The target was a DUF4926 domain-containing protein from Wilnyevirus, and the sequence below may be only one domain of it. The label DUF marks a family whose function has not been established.

Target sequence: MSDRSRVDTVDAFAVEPQDYVRFTDGTGVHEGAVLAVEDRGDTVTLVLSDDLEGDTIAYELEALAQVDILGFVSELEEVA

The binder was a nanobody, numbered sequentially along the chain shown. The structures and the effects on binding alike were computed: they are reasonable guesses from a structure prediction model, not laboratory measurements.

Starting binder sequence: QVQLQESGGGLVQAGGSLRLSCAASGSISDLKSIDWDRQAPGKQRELVATISSDGSIEYADSVKGRFTISRDNAKNTVYLQMNSLKPEDTAVYYCNAIAPYKDGFLIHYWGQGTQVTVSS

In silico complex, binder last:
């Protein structure tokens, strides 16, 4: 995140929380803000934001799967 | 899904004009702001122009009076009209968009960049 300033493609294990990502798996193309990353060794679980009130979607990827970083999300000040 | 695509770069002689476009697609319908940045070889990236959702526009001193930023909300596109171009305007130009994301968050999208080369 501290070095990201433009679109990039990284291995799934290099994805960080707050990244806005896009990737393809066997079910289609997925896109969203990363809430959490769970490193499981050969695989990584990316928890993406799905809605405003607590539902999230977890995607399990091979650790070396290619993930596009399209930007990032940040909090609005005084809107917490 | 959201993408930013820059276009309009190229080679032009000093004194000429170019118009850059930054087209947002997907679900961006309420852009908060768009920045144009540029980076010349061996130099740090610098802000060129910003247009905010409230209509505020800012320019770097080096481009005031020569560059004009505008937006077409129907096409989700922001333009940078560059007139009276100088060799020192040579750089890769990037658009970056900021838009609402979910409650309490903003999303920051990055463009891929378009090369502008001004020859003397």
């Amino acid at each position: 995140m501290s070095d990201r300033s433009r679109v990039d493609t990284v291995d799934a294990f290099a994805v960080e929380p707050q990244d806005y990502v896009r990737f393809t798996d066997g079910t289609g193309v997925h896109e969203g803000a990363v809430l959490a990353v769970e490193d499981r060794g050969d695989t990584v679980t990316l928890v993406l934001s799905d809605d405003l009130e607590g539902d999230t979607i977890a995607y399990e990827l091979e650790a070396l799967a290619q993930v596009d970083i399209l930007g990032f999300v940040s909090e609005l000040e005084e809107v917490a | 899904q959201v993408q930013l695509q820059e276009s309009g770069g190229g080679l032009v002689q000093a004194g000429g004009s170019l118009r850059l476009s930054c087209a947002a697609s997907g679900s961006i319908s309420d852009l908060k702001s768009i920045d144009w940045d540029r980076q010349a070889p061996g130099k740090q990236r610098e802000l060129v122009a910003t247009i905010s959702s409230d209509g505020s526009i800012e320019y770097a001193d080096s481009v005031k009076g020569r560059f004009t930023i505008s937006r077409d909300n129907a096409k989700n596109t922001v333009y940078l009209q560059m007139n009276s171009l100088k060799p020192e305007d040579t750089a890769v130009y990037y658009c970056n968009a900021i838009a609402p994301y979910k409650d309490g968050f903003l999303i920051h999208y990055w463009g891929q960049g378009t090369q502008v080369t001004v020859s003397s």

The site on the target combined strand residues around Y20, E31 and A33 with the strand running from I69 to S74. Loops flanked it at R4 to V7, at D50 and D51, and from E75 onward. It therefore offered a nonpolar surface, an arginine (R6) and several acidic side chains. In the starting model, the binder's third loop (CDR3) lay along the 70s strand. Binder residues L106, H108 and W110 paired backbone to backbone with target residues S74, F72 and L70, while Y101, I107 and Y109 covered Y20. This nanobody was the first parent sequence.

**Trial 1: Y101F/K102E/F105S**

Here Y101F/K102E/F105S was predicted to lower binding by a wide margin, and the parent sequence was kept. All three swaps lay in CDR3. Y101 had covered target residues Y20, A33 and V73 and hydrogen-bonded to the backbone of A33; K102 had bonded to the backbone of D50 and lain against D51; F105 had rested on V73, S74 and E75. The model could not place the new side chains dependably. K102E probably did not help, since it set a negative charge near two aspartates, but the swaps were not separated.

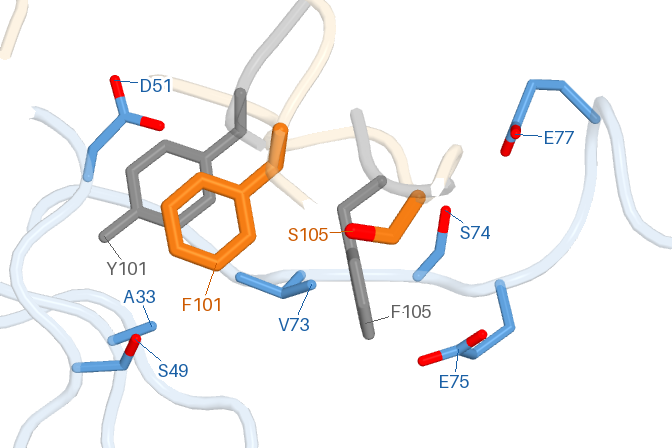
Close-up of Y101F and F105S, with the old side chain in gray, the new one in orange and target residues including A33, V73, S74 and E75 in blue. Here and below, any dashes link polar atoms that lie close in one sampled model; some don't hold up in repeat predictions, and the text doesn't count them.

**Trial 2: F105V/I107Y/Y109L**

Had the parent sequence taken on F105V/I107Y/Y109L, the computed result would have been a large loss of binding, so nothing was carried forward. In the parent, F105 covered V73, S74 and E75 of the target, I107 sat against Y20 and V73, and Y109 lay on Y20. No trustworthy position emerged for the replacements. One possible reason is that tyrosine was too bulky for the space held by I107, although the trial could not single it out.

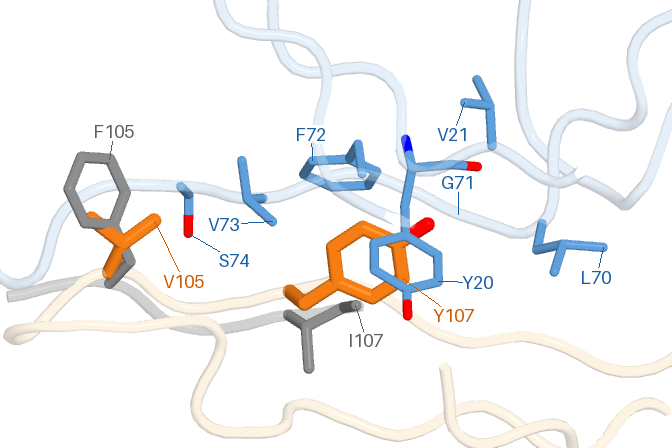
Close-up of F105V and I107Y, laid onto the earlier design's pose, with target residues including Y20, V73 and S74.

**Trial 3: K102Y/D103Y/Y109V**

In terms of predicted binding, K102Y/D103Y/Y109V was neither a gain nor a loss relative to the parent sequence, which stayed in place. Y102 gave up the lysine's hydrogen bond to the backbone of D50 but still lay against D51, where Y101 joined it. Position 103 had no steady contact with the target before or after. V109 left Y20 and made only slight contact with L70 and G71. The new aromatic contact with D51 may have offset what was lost.

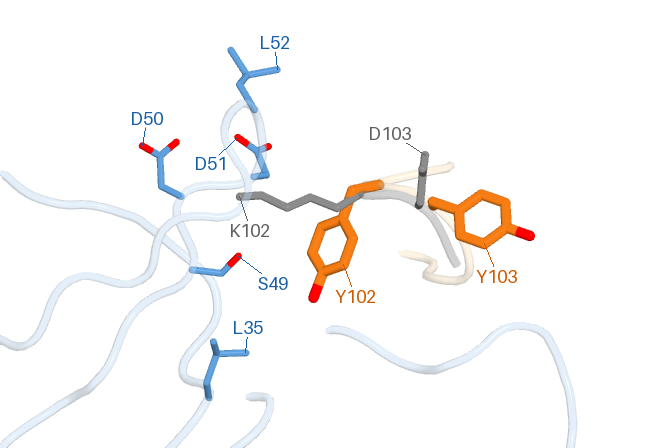
Close-up of K102Y and D103Y, with target residues including S49, D50, D51 and L52.

**Trial 4: D103S/G104R/Y109S**

Here D103S/G104R/Y109S was predicted to lower binding strongly, and the parent sequence remained unchanged. R104 kept the backbone pairing that G104 had made with target residue L76, and S103 made only marginal contact with L52 and L76. S109 lost Y20 and grazed L70. Elsewhere, H108 gained contact with V73, but W110 lost its backbone hydrogen bond with L70. Serine was probably too small and polar to replace the tyrosine's cover at 109, though the other swaps may have contributed.

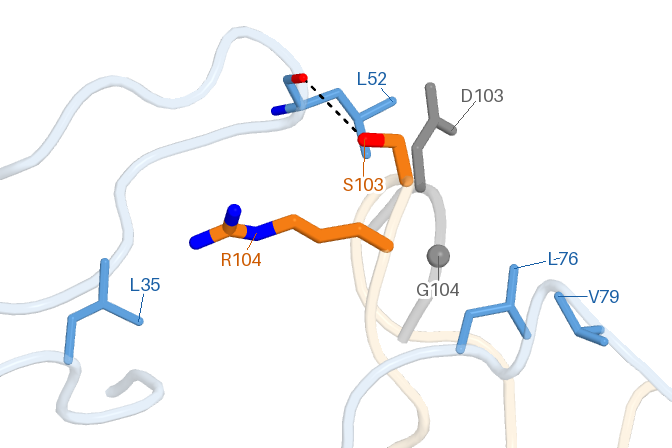
Close-up of G104R and D103S, with target residues L35, L52, L76 and V79.

**Trial 5: Y101H/G104S/F105Y**

Had the parent sequence taken on Y101H/G104S/F105Y, the modelled outcome would have been a large loss of binding; it was not adopted. H101 abandoned Y20, A33 and V73 on the target for L52 and a hydrogen bond to the backbone of D51. S104 preserved the backbone pairing with L76, and Y105 touched L52, V73 and E75. K102 lost its hydrogen bond to D50, and I107 its contact with V73. The loss plausibly reflected this reduced cover of the nonpolar strand surface.

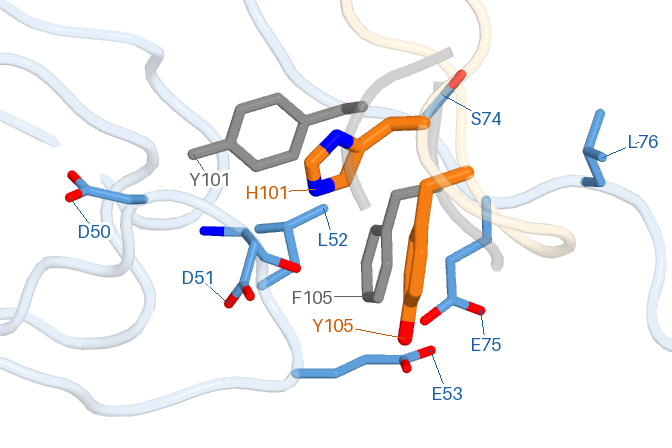
Close-up of F105Y and Y101H, with target residues including D50, D51, L52 and E75.

**Trial 6: D103Y/G104M/F105S**

In terms of predicted binding, D103Y/G104M/F105S was a large step backward from the parent sequence, which was retained. D103 had made no steady contact, G104 had paired through its backbone with target residue L76, and F105 had covered V73, S74 and E75. The altered loop could not be positioned with confidence, so its new contacts remained unknown. Exchanging a large aromatic for a small polar serine at 105 probably removed useful cover, but G104M and D103Y were changed at the same time.

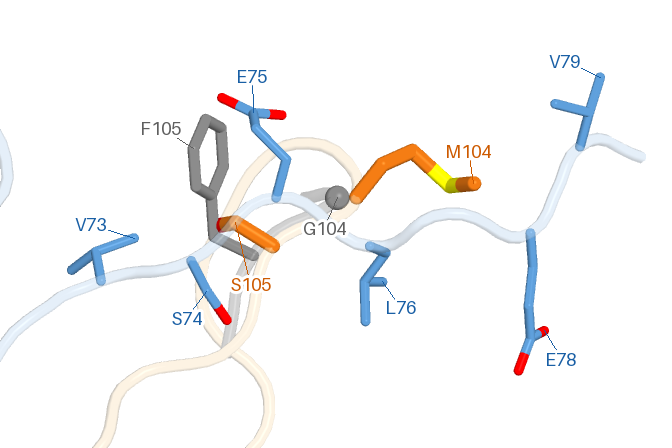
Close-up of F105S and G104M, with target residues including V73, S74, E75 and L76.

**Trial 7: F105S/I107M/Y109M**

Here F105S/I107M/Y109M was predicted to lower binding by a large amount, leaving the parent sequence as it was. S105 retained only faint contact with target residues V73 to L76. M107 still lay against Y20 and V73, as I107 had, whereas M109 exchanged Y20 for weak contact with L70 and G71. Framework residue Y94 also lost its hydrogen bond to R6. The thinner cover at 105 and 109 may explain the result; the contacts at 107 did not.

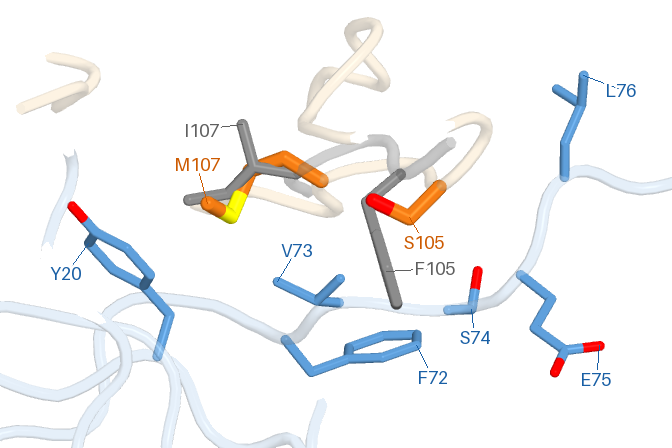
Close-up of F105S and I107M, with target residues including Y20, V73, S74 and E75.

**Trial 8: K102Y/F105V/L106V**

Had the parent sequence taken on K102Y/F105V/L106V, the computed result would have been a large loss of binding, and the trio was set aside. K102 had reached D50, D51 and L52 of the target, F105 had covered V73 to E75, and L106 had lain on L76 while pairing through its backbone with S74. The model gave no reliable arrangement for the new side chains. Both valines were smaller than the residues they replaced, which may have left the strand less well covered.

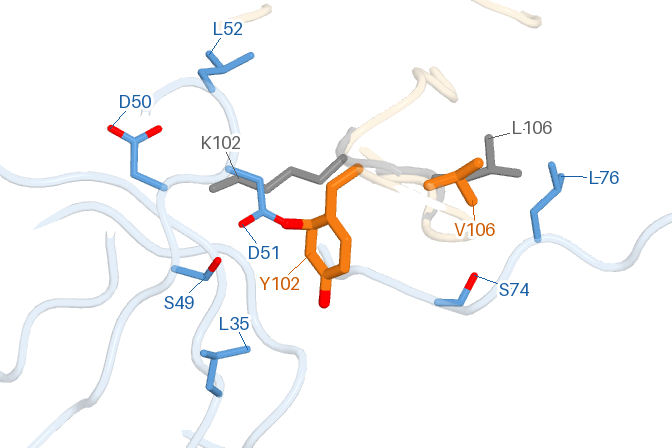
Close-up of K102Y and L106V, with target residues including D50, D51, S74 and L76.

**Trial 9: Y101T/L106Q/I107W**

In terms of predicted binding, Y101T/L106Q/I107W was a large step backward from the parent sequence, which was carried on unchanged. The swaps replaced the tyrosine over target residues Y20, A33 and V73, the leucine on L76, and the isoleucine against Y20 and V73. Where the new residues would sit was unclear. Threonine offered far less surface than tyrosine, while tryptophan demanded more room than isoleucine; either mismatch could have contributed.

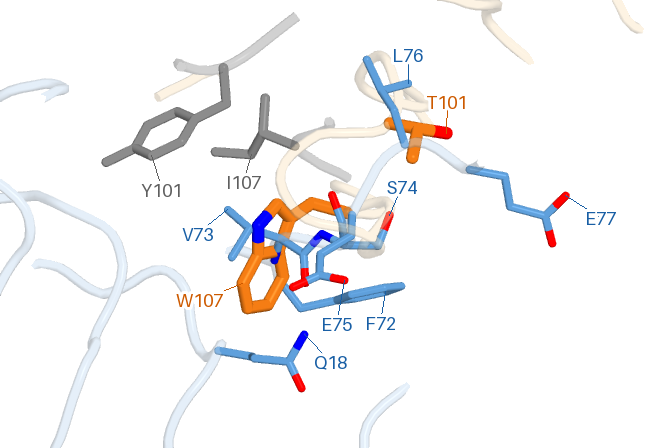
Close-up of I107W and Y101T, laid onto the earlier design's pose, with target residues including F72, V73, S74 and L76.

**Trial 10: D103Y/I107F/Y109V**

Here D103Y/I107F/Y109V was predicted to lower binding greatly, and the parent sequence stayed in use. I107 had touched Y20 and V73 on the target, and Y109 had covered Y20; the replacements had no dependable placement. D103Y and Y109V had also appeared in trial 3, where predicted binding held steady. That comparison cast suspicion on I107F, perhaps through its added bulk, but K102Y was present only in trial 3, so the comparison was not clean.

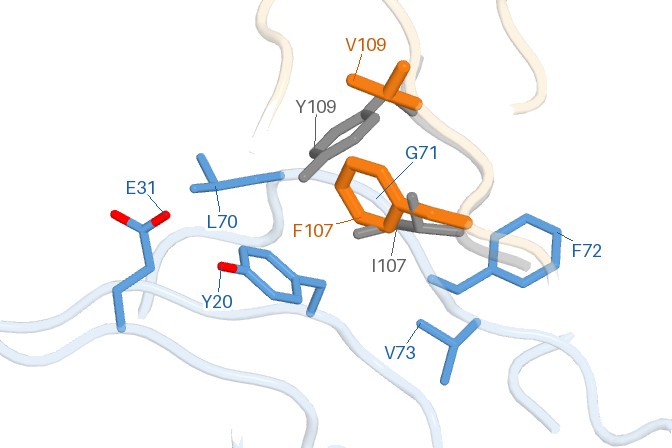
Close-up of I107F and Y109V, with target residues including Y20, L70, F72 and V73.

**Trial 11: F105M/I107F/Y109K**

Had the parent sequence taken on F105M/I107F/Y109K, the predicted result would have been a large loss of binding, so the swaps were dropped. They removed F105 from target residues V73, S74 and E75, I107 from Y20 and V73, and Y109 from Y20. The model did not resolve what took their place. Lysine put a charge where an aromatic ring had covered Y20, a plausible handicap, but one that could not be told apart from the effects of the other two swaps.

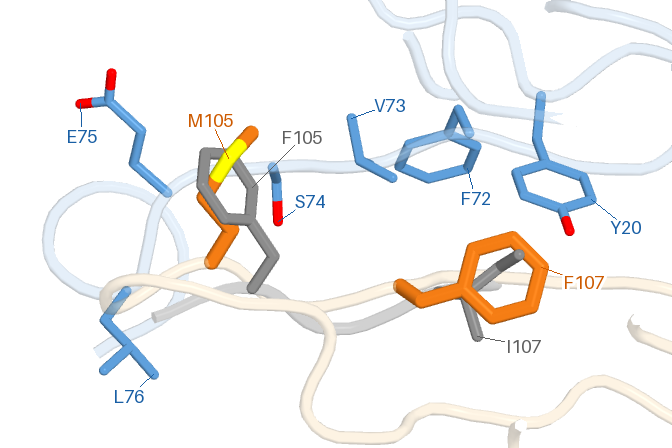
Close-up of F105M and I107F, with target residues including Y20, V73, S74 and E75.

**Trial 12: Y101N/D103E/F105I**

In terms of predicted binding, Y101N/D103E/F105I was a large step backward from the parent sequence, which was not altered. Y101 had spanned target residues Y20, A33 and V73, and F105 had lain over V73, S74 and E75, while D103 had lacked a steady partner. The replacements could not be located with confidence. D103E preserved the negative charge, so the loss of two aromatic side chains at 101 and 105 seemed the likelier cause.

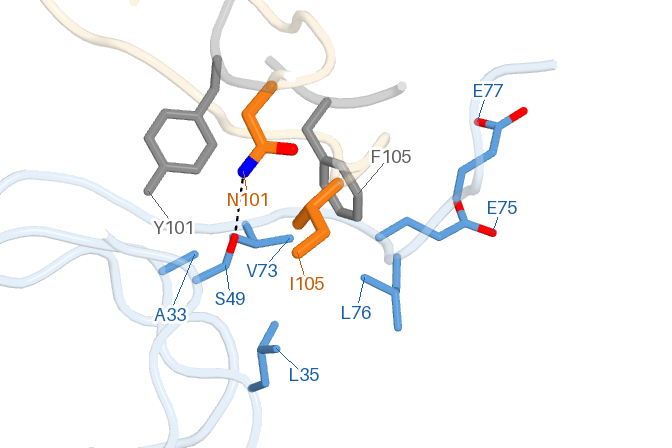
Close-up of F105I and Y101N, with target residues including A33, V73, E75 and L76.

**Trial 13: Y101V/D103N/F105L**

Here Y101V/D103N/F105L was predicted to lower binding, plainly but less severely than in most earlier trials; the parent sequence was kept. V101 lost Y20, A33 and V73 on the target and rested on D51 instead. N103 brushed G54, and L105 held V73 and E75 but not S74. K102 lost its contacts with D50 and D51, and I107 lost V73. Valine was probably too small to span the surface that the tyrosine had covered.

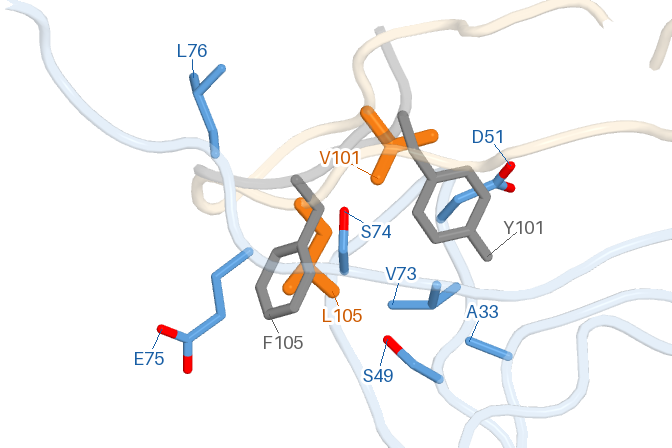
Close-up of F105L and Y101V, with target residues including A33, D51, V73 and E75.

**Trial 14: Y101R/F105M/I107P**

Had the parent sequence taken on Y101R/F105M/I107P, the modelled result would have been a large loss of binding, and it was left as it stood. The swaps displaced Y101 from target residues Y20, A33 and V73, F105 from V73 to E75, and I107 from Y20 and V73. No firm position was found for the new residues. Proline is rigid, and at 107 it fell between two residues that paired with the target strand, so it may have disturbed that pairing.

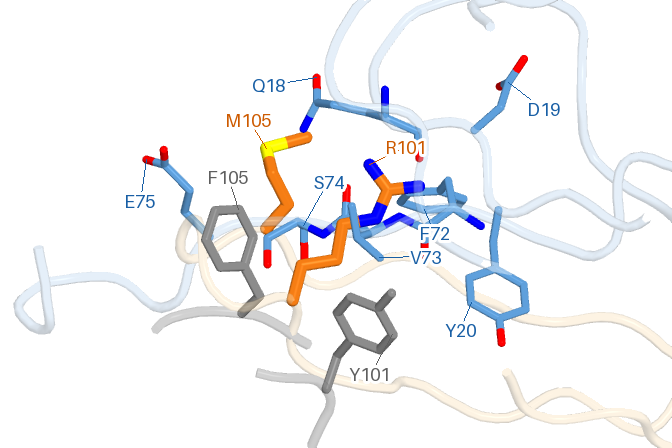
Close-up of Y101R and F105M, laid onto the earlier design's pose, with target residues including Y20, V73, S74 and E75.

**Trial 15: Y101W/G104K/Y109L**

In terms of predicted binding, Y101W/G104K/Y109L was an improvement over the parent sequence and became the new one. W101 kept Y20 and V73 on the target and added D50, although the hydrogen bond to A33 was gone. K104 maintained the backbone pairing with L76, and L109 moved from Y20 to L70. In the framework, D37 formed a salt bridge with R6 and the backbone of V2 bonded to R22, while Y94 lost its hydrogen bond to R6 and F105 its contact with V73. The large aromatic at 101 and the new salt bridge may both have helped.

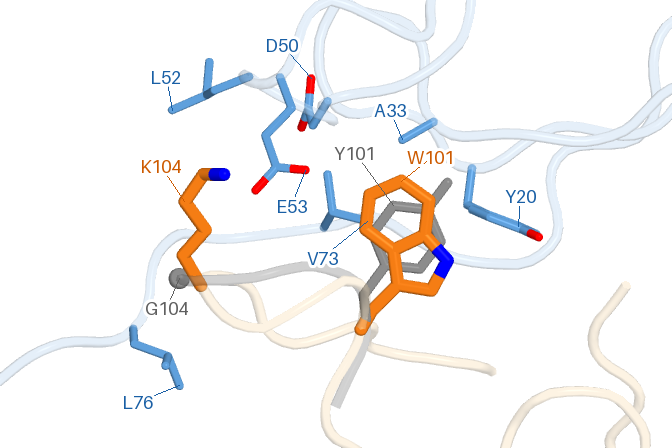
Close-up of Y101W and G104K, with target residues including Y20, D50, V73 and L76.

**Trial 16: L106H/I107P/L109V**

Here L106H/I107P/L109V was predicted to lower binding by a wide margin relative to the new parent sequence, which was retained. L106 had lain on target residue L76 and paired with S74, I107 had covered Y20 and V73, and L109 had rested on L70. The model offered no dependable view of the replacements. As in trial 14, a rigid proline at 107 may have disrupted the paired stretch, though the swaps on either side of it were not tested apart.

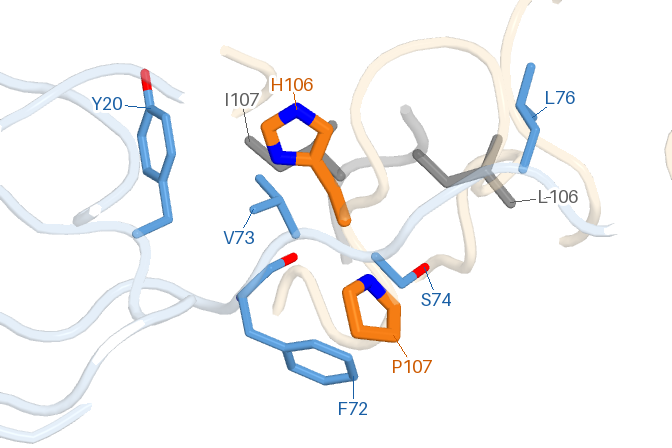
Close-up of L106H and I107P, laid onto the earlier design's pose, with target residues including Y20, V73, S74 and L76.

**Trial 17: F105L/L106Y/I107L**

Had the parent sequence taken on F105L/L106Y/I107L, the predicted result would have been an improvement in binding, and so the three swaps were carried forward. L105 touched S74 as well as E75 on the target. Y106 kept its backbone pairing with S74, covered E75, L76 and E77, and hydrogen-bonded to E77. L107 retained Y20 but not V73. I98 now met E77 and E78, and H108 bonded to the backbone of L76, while K104 lost its pairing there. Tyrosine's combination of a ring and a polar hydroxyl plausibly suited this mixed patch.

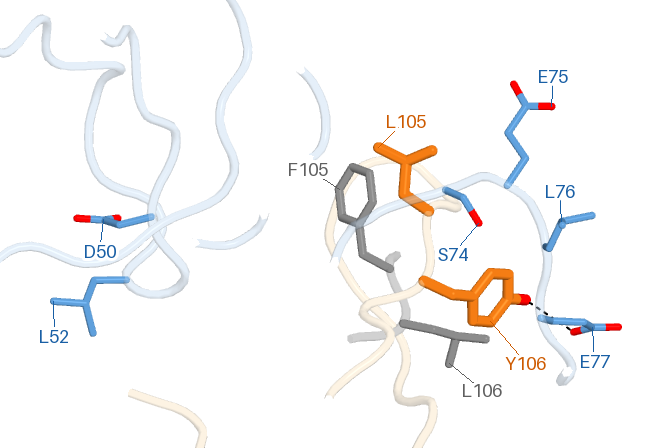
Close-up of L106Y and F105L, with target residues including S74, E75, L76 and E77.

**Trial 18: I98D/L105P/Y106W**

In terms of predicted binding, I98D/L105P/Y106W was a large step backward from the parent sequence, which therefore stood. D98 lost the contacts that I98 had made with target residues E77, E78 and V79. P105 held E75 but not S74. W106 kept the backbone pairing with S74 but lost E75, L76 and the hydrogen bond to E77. H108 also lost its bond to L76, and W110 its contact with V7. Charge repulsion between D98 and the nearby glutamates was one likely contributor.

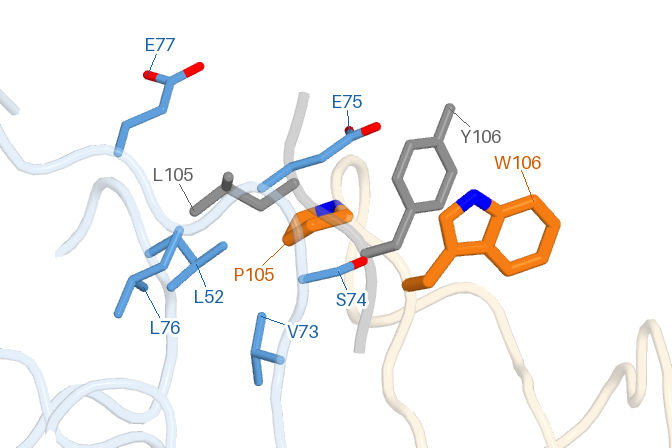
Close-up of Y106W and L105P, with target residues including S74, E75, L76 and E77.

**The best design and what the target favored**

The best design was the parent sequence set in trial 17, which combined Y101W, G104K, F105L, L106Y, I107L and Y109L. Its binding was predicted to be far better than that of the starting nanobody, and its modelled interface was confident.

Best binder sequence: QVQLQESGGGLVQAGGSLRLSCAASGSISDLKSIDWDRQAPGKQRELVATISSDGSIEYADSVKGRFTISRDNAKNTVYLQMNSLKPEDTAVYYCNAIAPWKDKLYLHLWGQGTQVTVSS

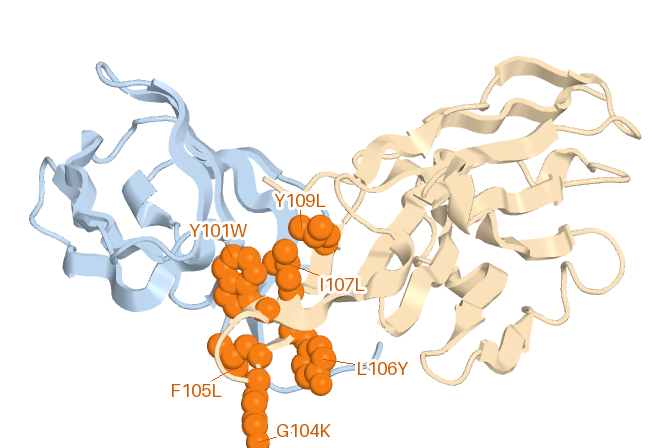
The whole final complex, with the target in pale blue, the binder in pale orange and the side chains that differ from the start as orange spheres.

The predictions favored a CDR3 that lay along the target's 70s strand, with binder residues 106, 108 and 110 paired to S74, F72 and L70. W110 anchored one end, covering R4 to V7 and L70 to F72. At 101 they favored a broad aromatic over Y20, D50 and V73: tryptophan appeared in the best design, whereas every smaller replacement came in a losing set. Aromaticity alone was not sufficient, since the sets with phenylalanine and histidine also lost.

Position 106 suited tyrosine, which met E75, L76 and E77; valine, glutamine, histidine and tryptophan all came in losing sets. Position 107 suited a compact nonpolar residue, isoleucine or leucine, and the sets bringing aromatics, methionine or proline there fared badly. Leucine at 105 and 109 belonged to the best design, yet each had also appeared in a losing set, so its value seemed to depend on its neighbors. A nonpolar residue at 98 suited the E77 to V79 edge, and K102 suited S49 and D50, although tyrosine there was once tolerated. D37 offered a matching charge to R6. K104 was compatible with the best design but made no listed contact in it.

The predictions advised against added negative charge beside the target's acidic residues, proline within or next to the paired stretch, and serine at 105 or 109. Because the swaps were always made in threes, these remain preferences to be tested one at a time, not established rules.